# Tuning a nanobody against a DUF6894 protein

The target was a DUF6894 domain-containing protein from Alphaproteobacteria, possibly just one domain of it.

Target sequence: MPRYFFTVQGDPEPDREGNEIPDLALAKCEAVKMAGHLICDAASTFWDTQQFTMSVTNEAGLTLFTLEFLGLEAPSIMNWPGSTR

Starting nanobody: QVQLVESGGGLVQTGGSLRLSCAASGRTKYVYAVGWFRQAPGKEREFVSSIDLYDNDTFYANSVKGRFTISRDNAKNTVYLQMNSLKAEDTAVYYCAADKISYTDGSNEDYYNYWGQGTQVTVSS

Backbone model:
Amino acid sequence: MPRYFFTVQGDPEPDREGNEIPDLALAKCEAVKMAGHLICDAASTFWDTQQFTMSVTNEAGLTLFTLEFLGLEAPSIMNWPGSTR
Amino acid sequence: QVQLVESGGGLVQTGGSLRLSCAASGRTKYVYAVGWFRQAPGKEREFVSSIDLYDNDTFYANSVKGRFTISRDNAKNTVYLQMNSLKAEDTAVYYCAADKISYTDGSNEDYYNYWGQGTQVTVSS
């Protein structure tokens, strides 16, 4: 069964174990669920980088797909309290 | 990356109760599936119960439904197995297993990357 490795940008420790998943379609579904959990857990600090990135590779190290979740502020609020730079 | 330690095993009479604990340490922020398995002497390891830590969906082997309850501690990353109405056939070493993903009902031991060393449960008749 194919093995997939899930690496989150900014995490100092890579996914060393990976997971056996029957096919790519199911791997994409699991990646979305995993990303959702991680984004939710980090919601209070998400806007520090405005970005979440997860890359999924196979046993050979080939990148199969990447997930990105982006937060973008409108220019009109640049000087409001709580805005990022 | 994840270490699991079971506790709470012991000797109990038929009809009694025990509560097993599974404490996870290490890279636990990625753990979303926890399962309990058991192995009696001379038998293959079998599924007991599982929980998905994201939505708290739980699953049970038919032999333990209505008697065993899997749960979690919201204050700590600890999973429990409450075992009531124990029978001699429940005598086994109980193992905690964990993984980054929850696969269907969590009954396939091959999908768990992390395993504890086990805790003995003995039910005397």

The starting design lay across an acidic target loop, running from Asp11 to Pro22, and the helix that follows. Its CDR1 met the target's Val8, Asp11, Glu13, His37 and Leu38, while CDR2 rested on His37. CDR3 reached from Asp15 along the loop to Leu26 and Glu30 on the helix. Residues are numbered sequentially along each chain, without an antibody scheme, and every change is to the nanobody.

All structures and binding outcomes here were computed predictions, not measurements. Each variant was built on the running best and compared with it.

1. Y103V shrank a CDR3 tyrosine that lay against the target's Pro22 and Leu26. The variant ranked about the same, and the starting design remained the running best. Valine only grazed Leu26, suggesting that the tyrosine's packing had contributed little.

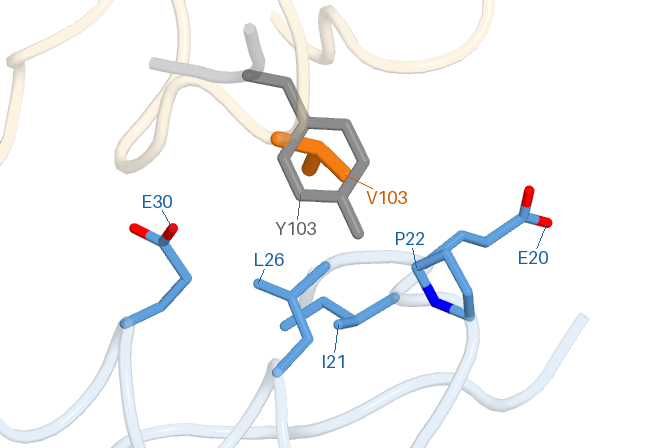
Y103V beside the target's Pro22 and Leu26, with the old side chain gray, the new one orange and target residues blue. Only one of the repeated predictions is pictured each time, with dashes for its possible hydrogen bonds; some don't hold up in repeat predictions, and the text doesn't count them.

2. K100H replaced a CDR3 lysine that formed a salt bridge with the target's Asp15 and a hydrogen bond with Asn19. By the model, this variant was less likely to bind, and it was dropped. No reliable pose emerged. Histidine is shorter and mostly uncharged, probably a poor substitute beside an acidic loop.

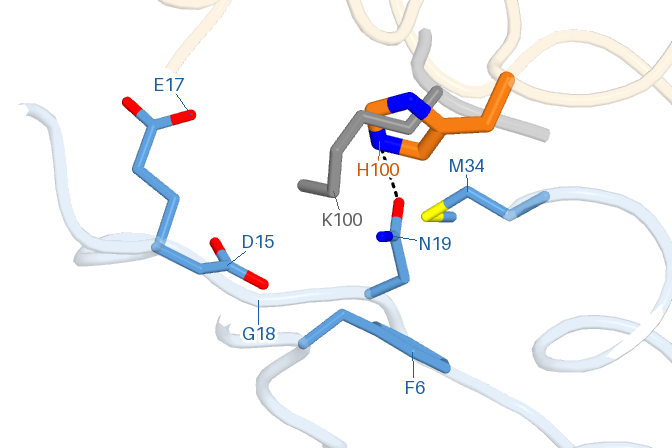
K100H near the target's Asp15, Glu17 and Asn19.

3. R27I changed a CDR1 arginine that paired with the target's Asp11, lay against Glu13 and hydrogen-bonded to its backbone. It ranked worse and was set aside. The model could not place the nanobody with confidence, so whether the lost polar contacts were responsible remained unclear.

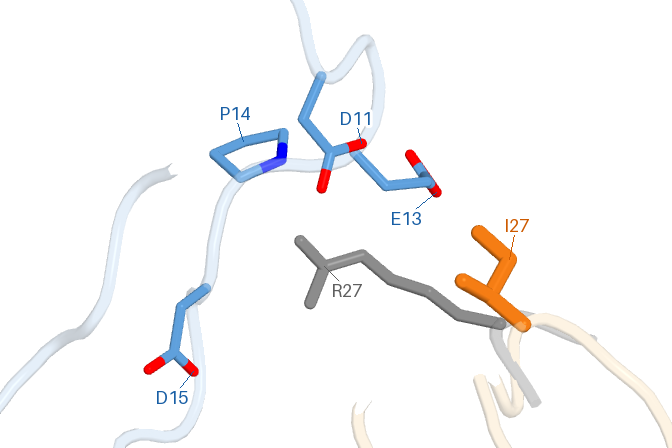
R27I near the target's Asp11 and Glu13.

4. R27I/Y111Q again removed the arginine from the target's Asp11 and Glu13, and also replaced a CDR3 tyrosine that touched Met1. The pair ranked level with the running best and was not kept. Ile27 rested on Glu13, Gln111 brushed Asn19, and the nanobody's Lys100 gained packing against Phe6 and Met34. Y111Q apparently offset the cost of R27I, though its own slight contact did not explain how.

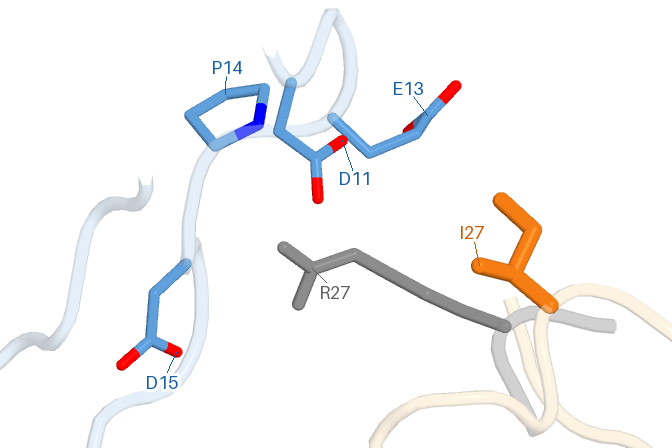
R27I, from the R27I/Y111Q variant, beside the target's Asp11 and Glu13.

5. R27E reversed the charge of the arginine that engaged the target's Asp11 and Glu13. The model judged binding less likely, and the running best stood. The pose was uncertain, but repulsion is a plausible cause, since the change brought a carboxylate toward a loop already full of them.

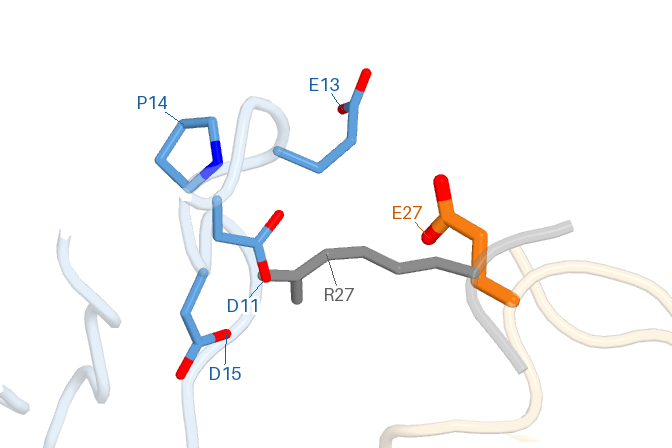
R27E near the target's Asp11, Glu13 and Asp15.

6. K100F put an aromatic ring in place of the lysine that met the target's Asp15 and Asn19. This ranked worse and was discarded. No dependable placement was found. Together with K100H, it suggested that the site favored a long, flexible side chain with a positive tip.

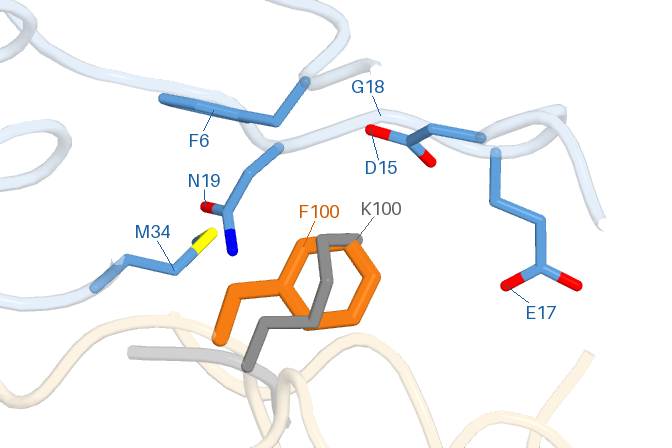
K100F near the target's Phe6, Asp15, Asn19 and Met34.

7. Y114V shortened a CDR3 tyrosine that leaned on the target's Glu17. The ranking hardly moved, so the tyrosine stayed. Valine scarcely reached Glu17, and the nanobody's Tyr103 lost touch with Leu26. Neither contact seemed essential.

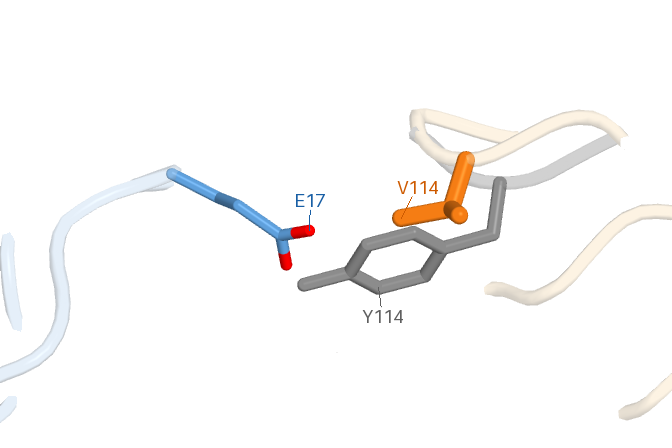
Y114V beside the target's Glu17.

8. Y54S removed the CDR2 ring that lay on the target's His37. By the model, the variant was about as likely to bind, and it was not adopted. Ser54 made only glancing contact, but the nanobody's Lys76 now packed against His37 and hydrogen-bonded to it, while its Tyr32 bonded to the backbone of the target's Met34. These contacts may have covered the loss.

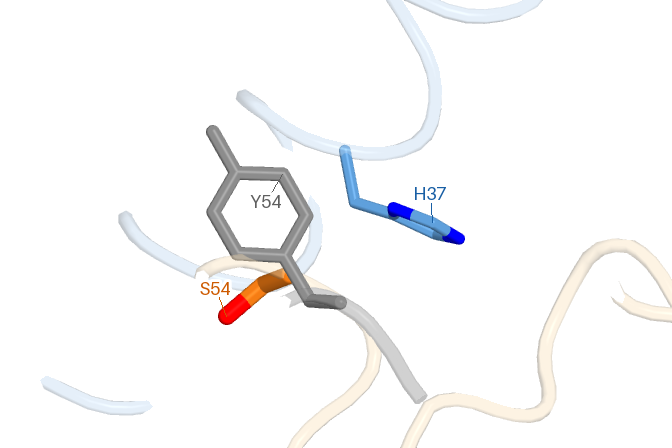
Y54S beside the target's His37.

9. S102E lengthened a CDR3 serine that only skimmed the target's Glu30 and Lys33. It ranked much the same and was left behind. Glu102 packed against Lys33 and formed a salt bridge with it, while its backbone hydrogen-bonded to Glu30. Surface salt bridges often gain little because both partners must shed water, which may have applied here.

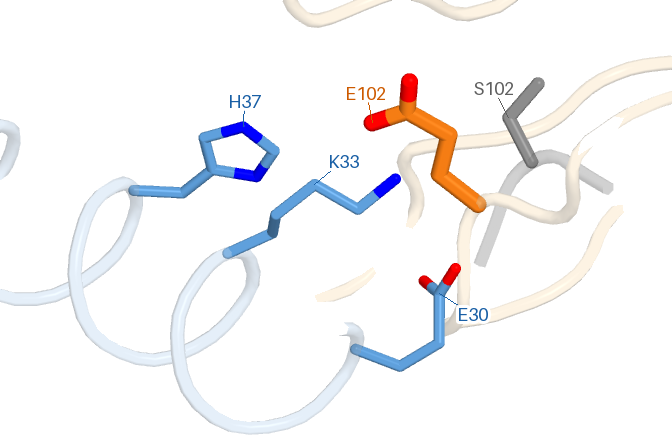
S102E beside the target's Glu30, Lys33 and His37.

10. Y54E introduced an acid where the CDR2 tyrosine met the target's His37. A worse ranking followed, and the change was dropped. The model offered no trustworthy pose. Because serine had been tolerated, the added charge was a likelier cause than the missing ring.

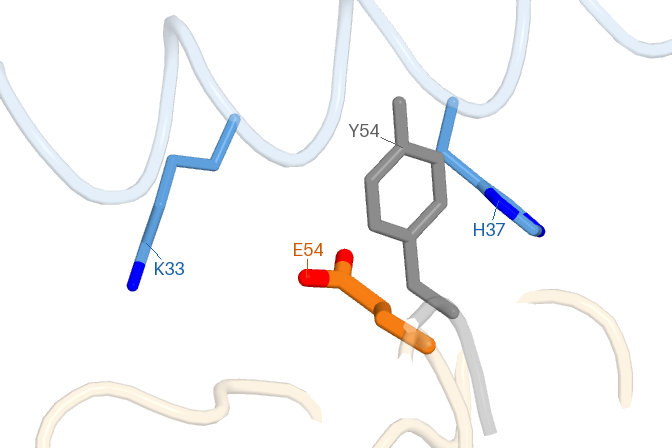
Y54E near the target's Lys33 and His37.

11. Y103N made the residue against the target's Pro22 and Leu26 small and polar. The variant ranked alongside the running best without replacing it. Asn103 held no lasting contact with the target, another sign that the tyrosine had added little.

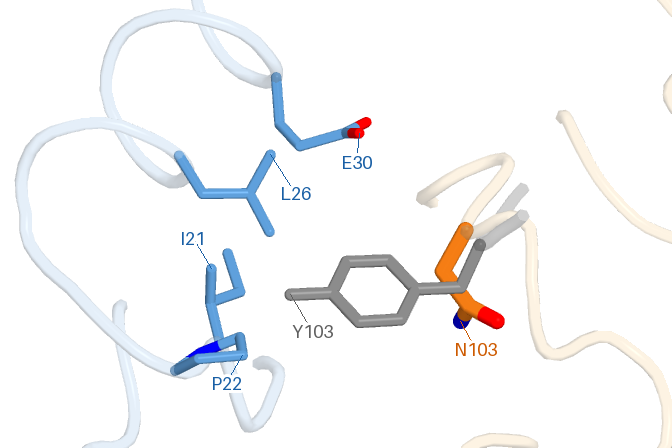
Y103N near the target's Ile21, Pro22 and Leu26.

12. R27S cut back the arginine at the target's Asp11 and Glu13. The model found it neither more nor less likely to bind, and it was not kept. Ser27 hydrogen-bonded to Glu13. In CDR3, Lys100 picked up the target's Met34, and Ile101 traded Ile21 for Phe6. A positive charge at position 27 therefore seemed dispensable, with a small hydrogen-bond donor able to stand in.

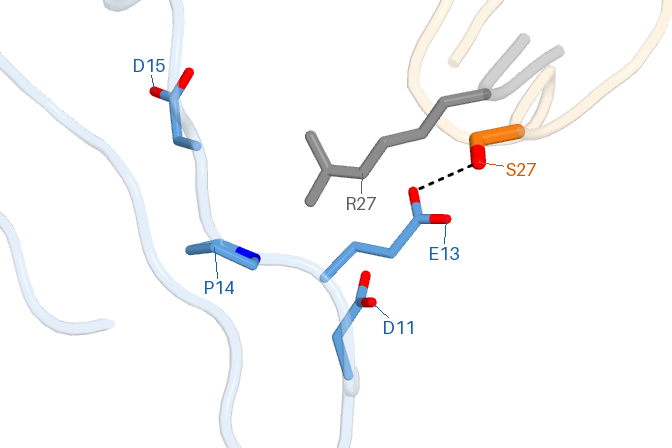
R27S beside the target's Asp11 and Glu13.

13. Y30F/Y111W changed two tyrosines. Tyr30 in CDR1 lay against the target's Val8, Asp11 and Leu38 and hydrogen-bonded to Asp11, while Tyr111 touched Met1. The ranking was essentially unchanged, and neither change was carried forward. Phe30 lost the hydrogen bond but kept the packing and added Met34, whereas Trp111 only grazed Asn19. The ring at position 30 probably mattered more than its hydroxyl, though the pairing left that uncertain.

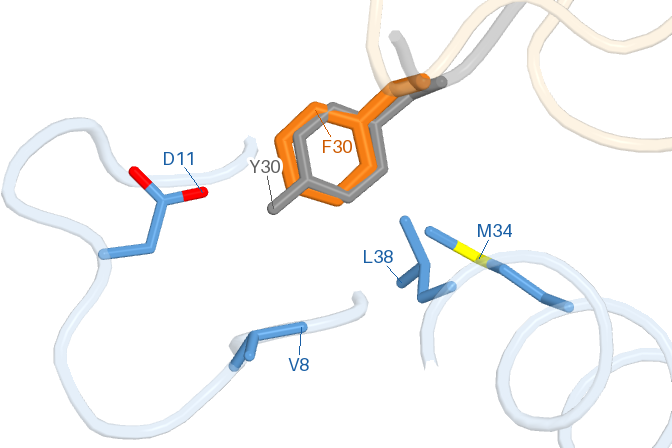
Y30F, from the Y30F/Y111W variant, among the target's Val8, Asp11, Met34 and Leu38.

14. Y103F removed the hydroxyl from the tyrosine on the target's Pro22 and Leu26. By the model, this variant was more likely to bind, and it became the running best. Phe103 now lay against Ile21 and Glu30. The nanobody's Lys100 and Ile101 both gained contact with Met34, and Ile101 gave up Ile21. A fully nonpolar ring could plausibly settle into a spot that suited tyrosine less well and that valine and asparagine were too small to fill.

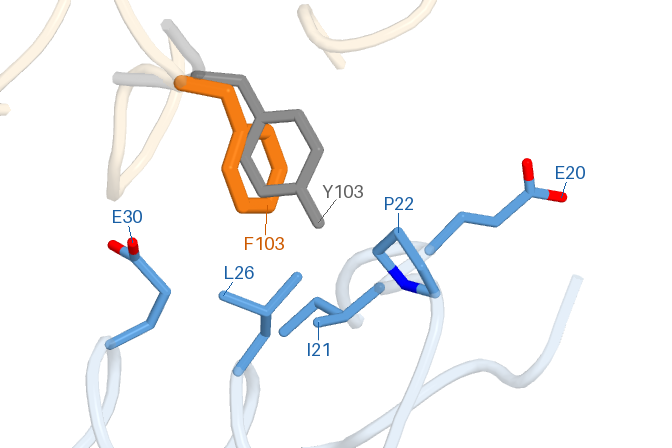
Y103F among the target's Ile21, Pro22, Leu26 and Glu30.

15. R27K/Y111G exchanged the arginine at the target's Asp11 and Glu13 for lysine and removed a side chain that now just brushed Asn19 and Glu20. The pair ranked worse and was rejected. Lys27 reproduced the arginine's contacts, Gly111 made no stable ones, and the nanobody's Asn113 came away from Glu17. Glycine may have loosened CDR3, but neither change was tested alone.

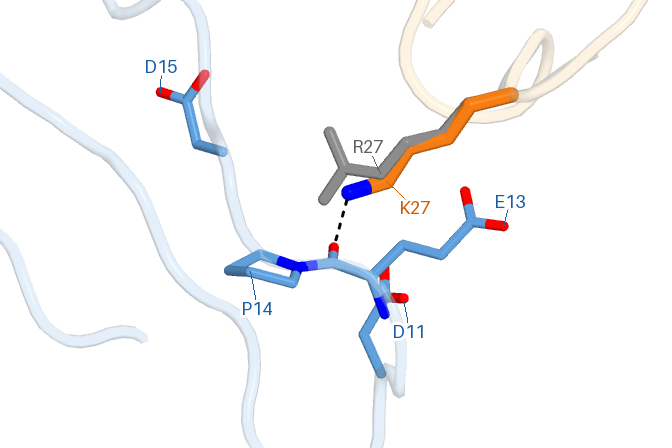
R27K, from the R27K/Y111G variant, beside the target's Asp11 and Glu13.

16. N113D altered a CDR3 asparagine that rested on the target's Glu17 and hydrogen-bonded to the backbone of Gly18. Binding became less likely in the model, so the asparagine was retained. No confident placement resulted. Aspartate has nearly the same shape, but its side chain cannot donate a hydrogen bond and may have been repelled by Glu17.

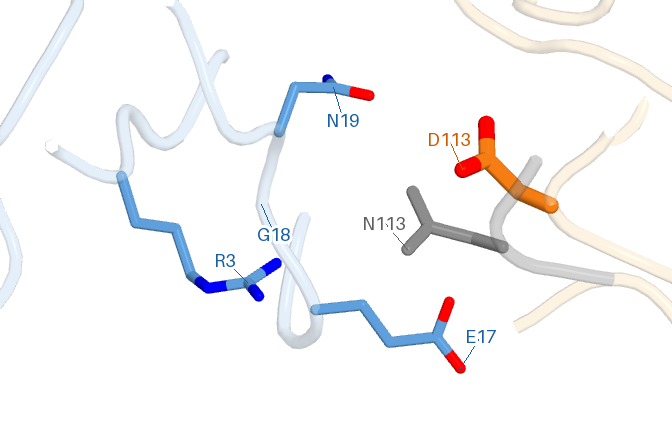
N113D near the target's Glu17, Gly18 and Asn19.

17. Y30T shrank the CDR1 tyrosine that contacted the target's Val8, Asp11 and Leu38. It ranked worse than the running best and went no further. The model settled on no clear pose. Threonine keeps a hydroxyl but probably could not span the hydrophobic patch that both tyrosine and phenylalanine had covered.

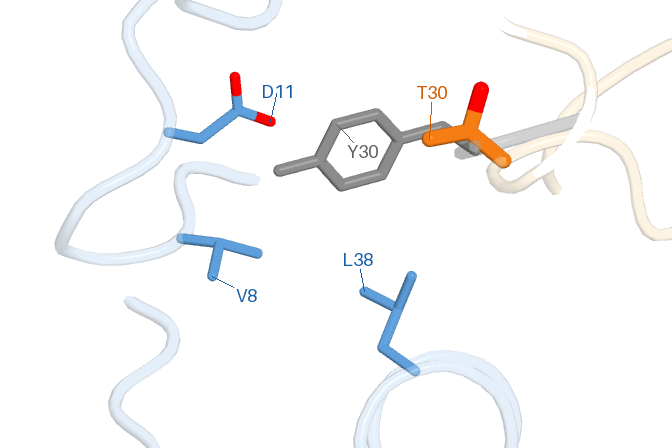
Y30T near the target's Val8, Asp11 and Leu38.

18. I101L/G106L placed two leucines in CDR3. Ile101 had packed against the target's Asn19, Glu30 and Met34, while Gly106 had no persistent contact. This variant ranked far better and took over as the running best. Leu101 kept Asn19 and Glu30 and exchanged Met34 for Ile21, while Leu106 remained clear of the target. The nanobody's Gln1 gained hydrogen bonds with Glu17, and its Arg27 reached Pro14. Meanwhile, Arg27 lost its salt bridge to Asp11, Lys100 lost its bridge to Asp15, and Asp99 lost its hydrogen bond to Asn19. A closer fit at position 101 or a stiffer loop at 106 could have reseated the nanobody, but neither change could be credited alone.

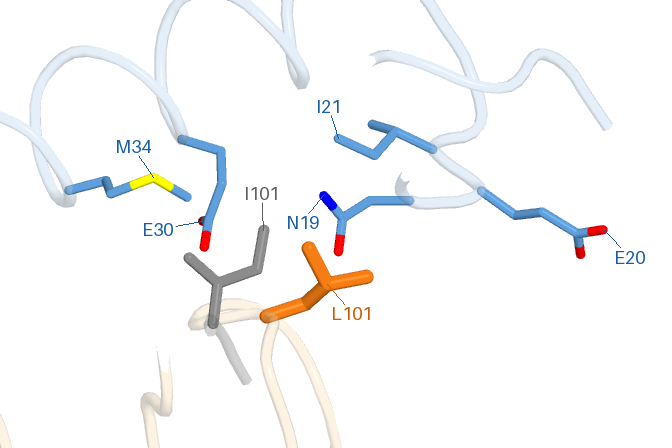
I101L, from the I101L/G106L variant, among the target's Asn19, Ile21, Glu30 and Met34.

19. R27D/S102Y changed both CDR1 and CDR3. Arg27 now lay along the target's Glu13, Pro14 and Asp15, bonding to the Glu13 backbone and forming a salt bridge with Asp15. Ser102 hydrogen-bonded to Glu30. By the model, the variant was far less likely to bind, and it was discarded. No reliable pose was found. Asp27 may have been repelled by the acidic loop, as Glu27 seemed to be, and Tyr102 may have crowded the helix, but their effects could not be separated.

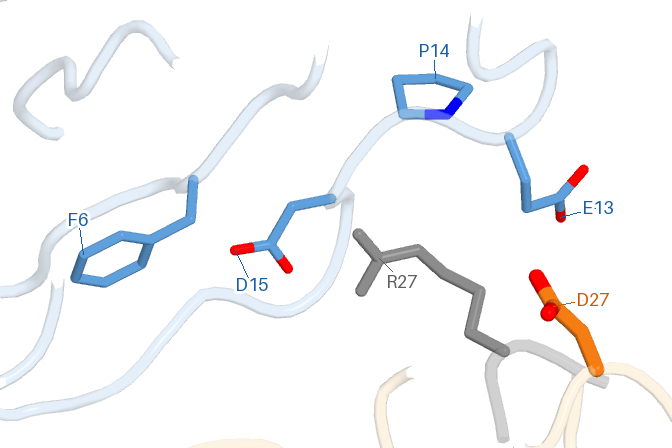
R27D, from the R27D/S102Y variant, near the target's Glu13, Pro14 and Asp15.

The best design overall was variant 18, carrying I101L/Y103F/G106L. It ranked far better than the start, and its interface was predicted with confidence.

Final sequence: QVQLVESGGGLVQTGGSLRLSCAASGRTKYVYAVGWFRQAPGKEREFVSSIDLYDNDTFYANSVKGRFTISRDNAKNTVYLQMNSLKAEDTAVYYCAADKLSFTDLSNEDYYNYWGQGTQVTVSS

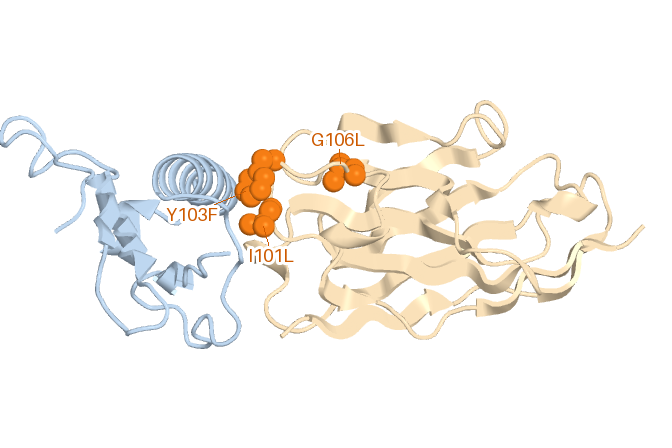
The whole final complex, with the target pale blue, the nanobody pale orange and the side chains that differ from the start as orange spheres.

The predictions favored a binder that paired hydrophobic packing with polar contacts along the acidic loop. An aromatic ring at the nanobody's position 30 covered the target's Val8, Met34 and Leu38. Leu101 and Phe103 shared Ile21 and Glu30, with Phe103 extending to Pro22 and Leu26. Phenylalanine at 103 was the only single change to improve the ranking, and leucine at 101 was supported only in combination with leucine at 106.

Along the loop, the model preferred lysine at position 100, which ended up paired with the target's Glu17 and hydrogen-bonded to Gly18 and Asn19. The nanobody's Arg27 met Asp15, its Lys29 met Asp11, and its Gln1 bonded to the loop backbone. Position 27 also accepted serine, and positions 54 and 114 tolerated smaller neutral residues. The predictions argued against acids at 27, 54 and 113, against rings in place of Lys100, and against a small side chain at 30.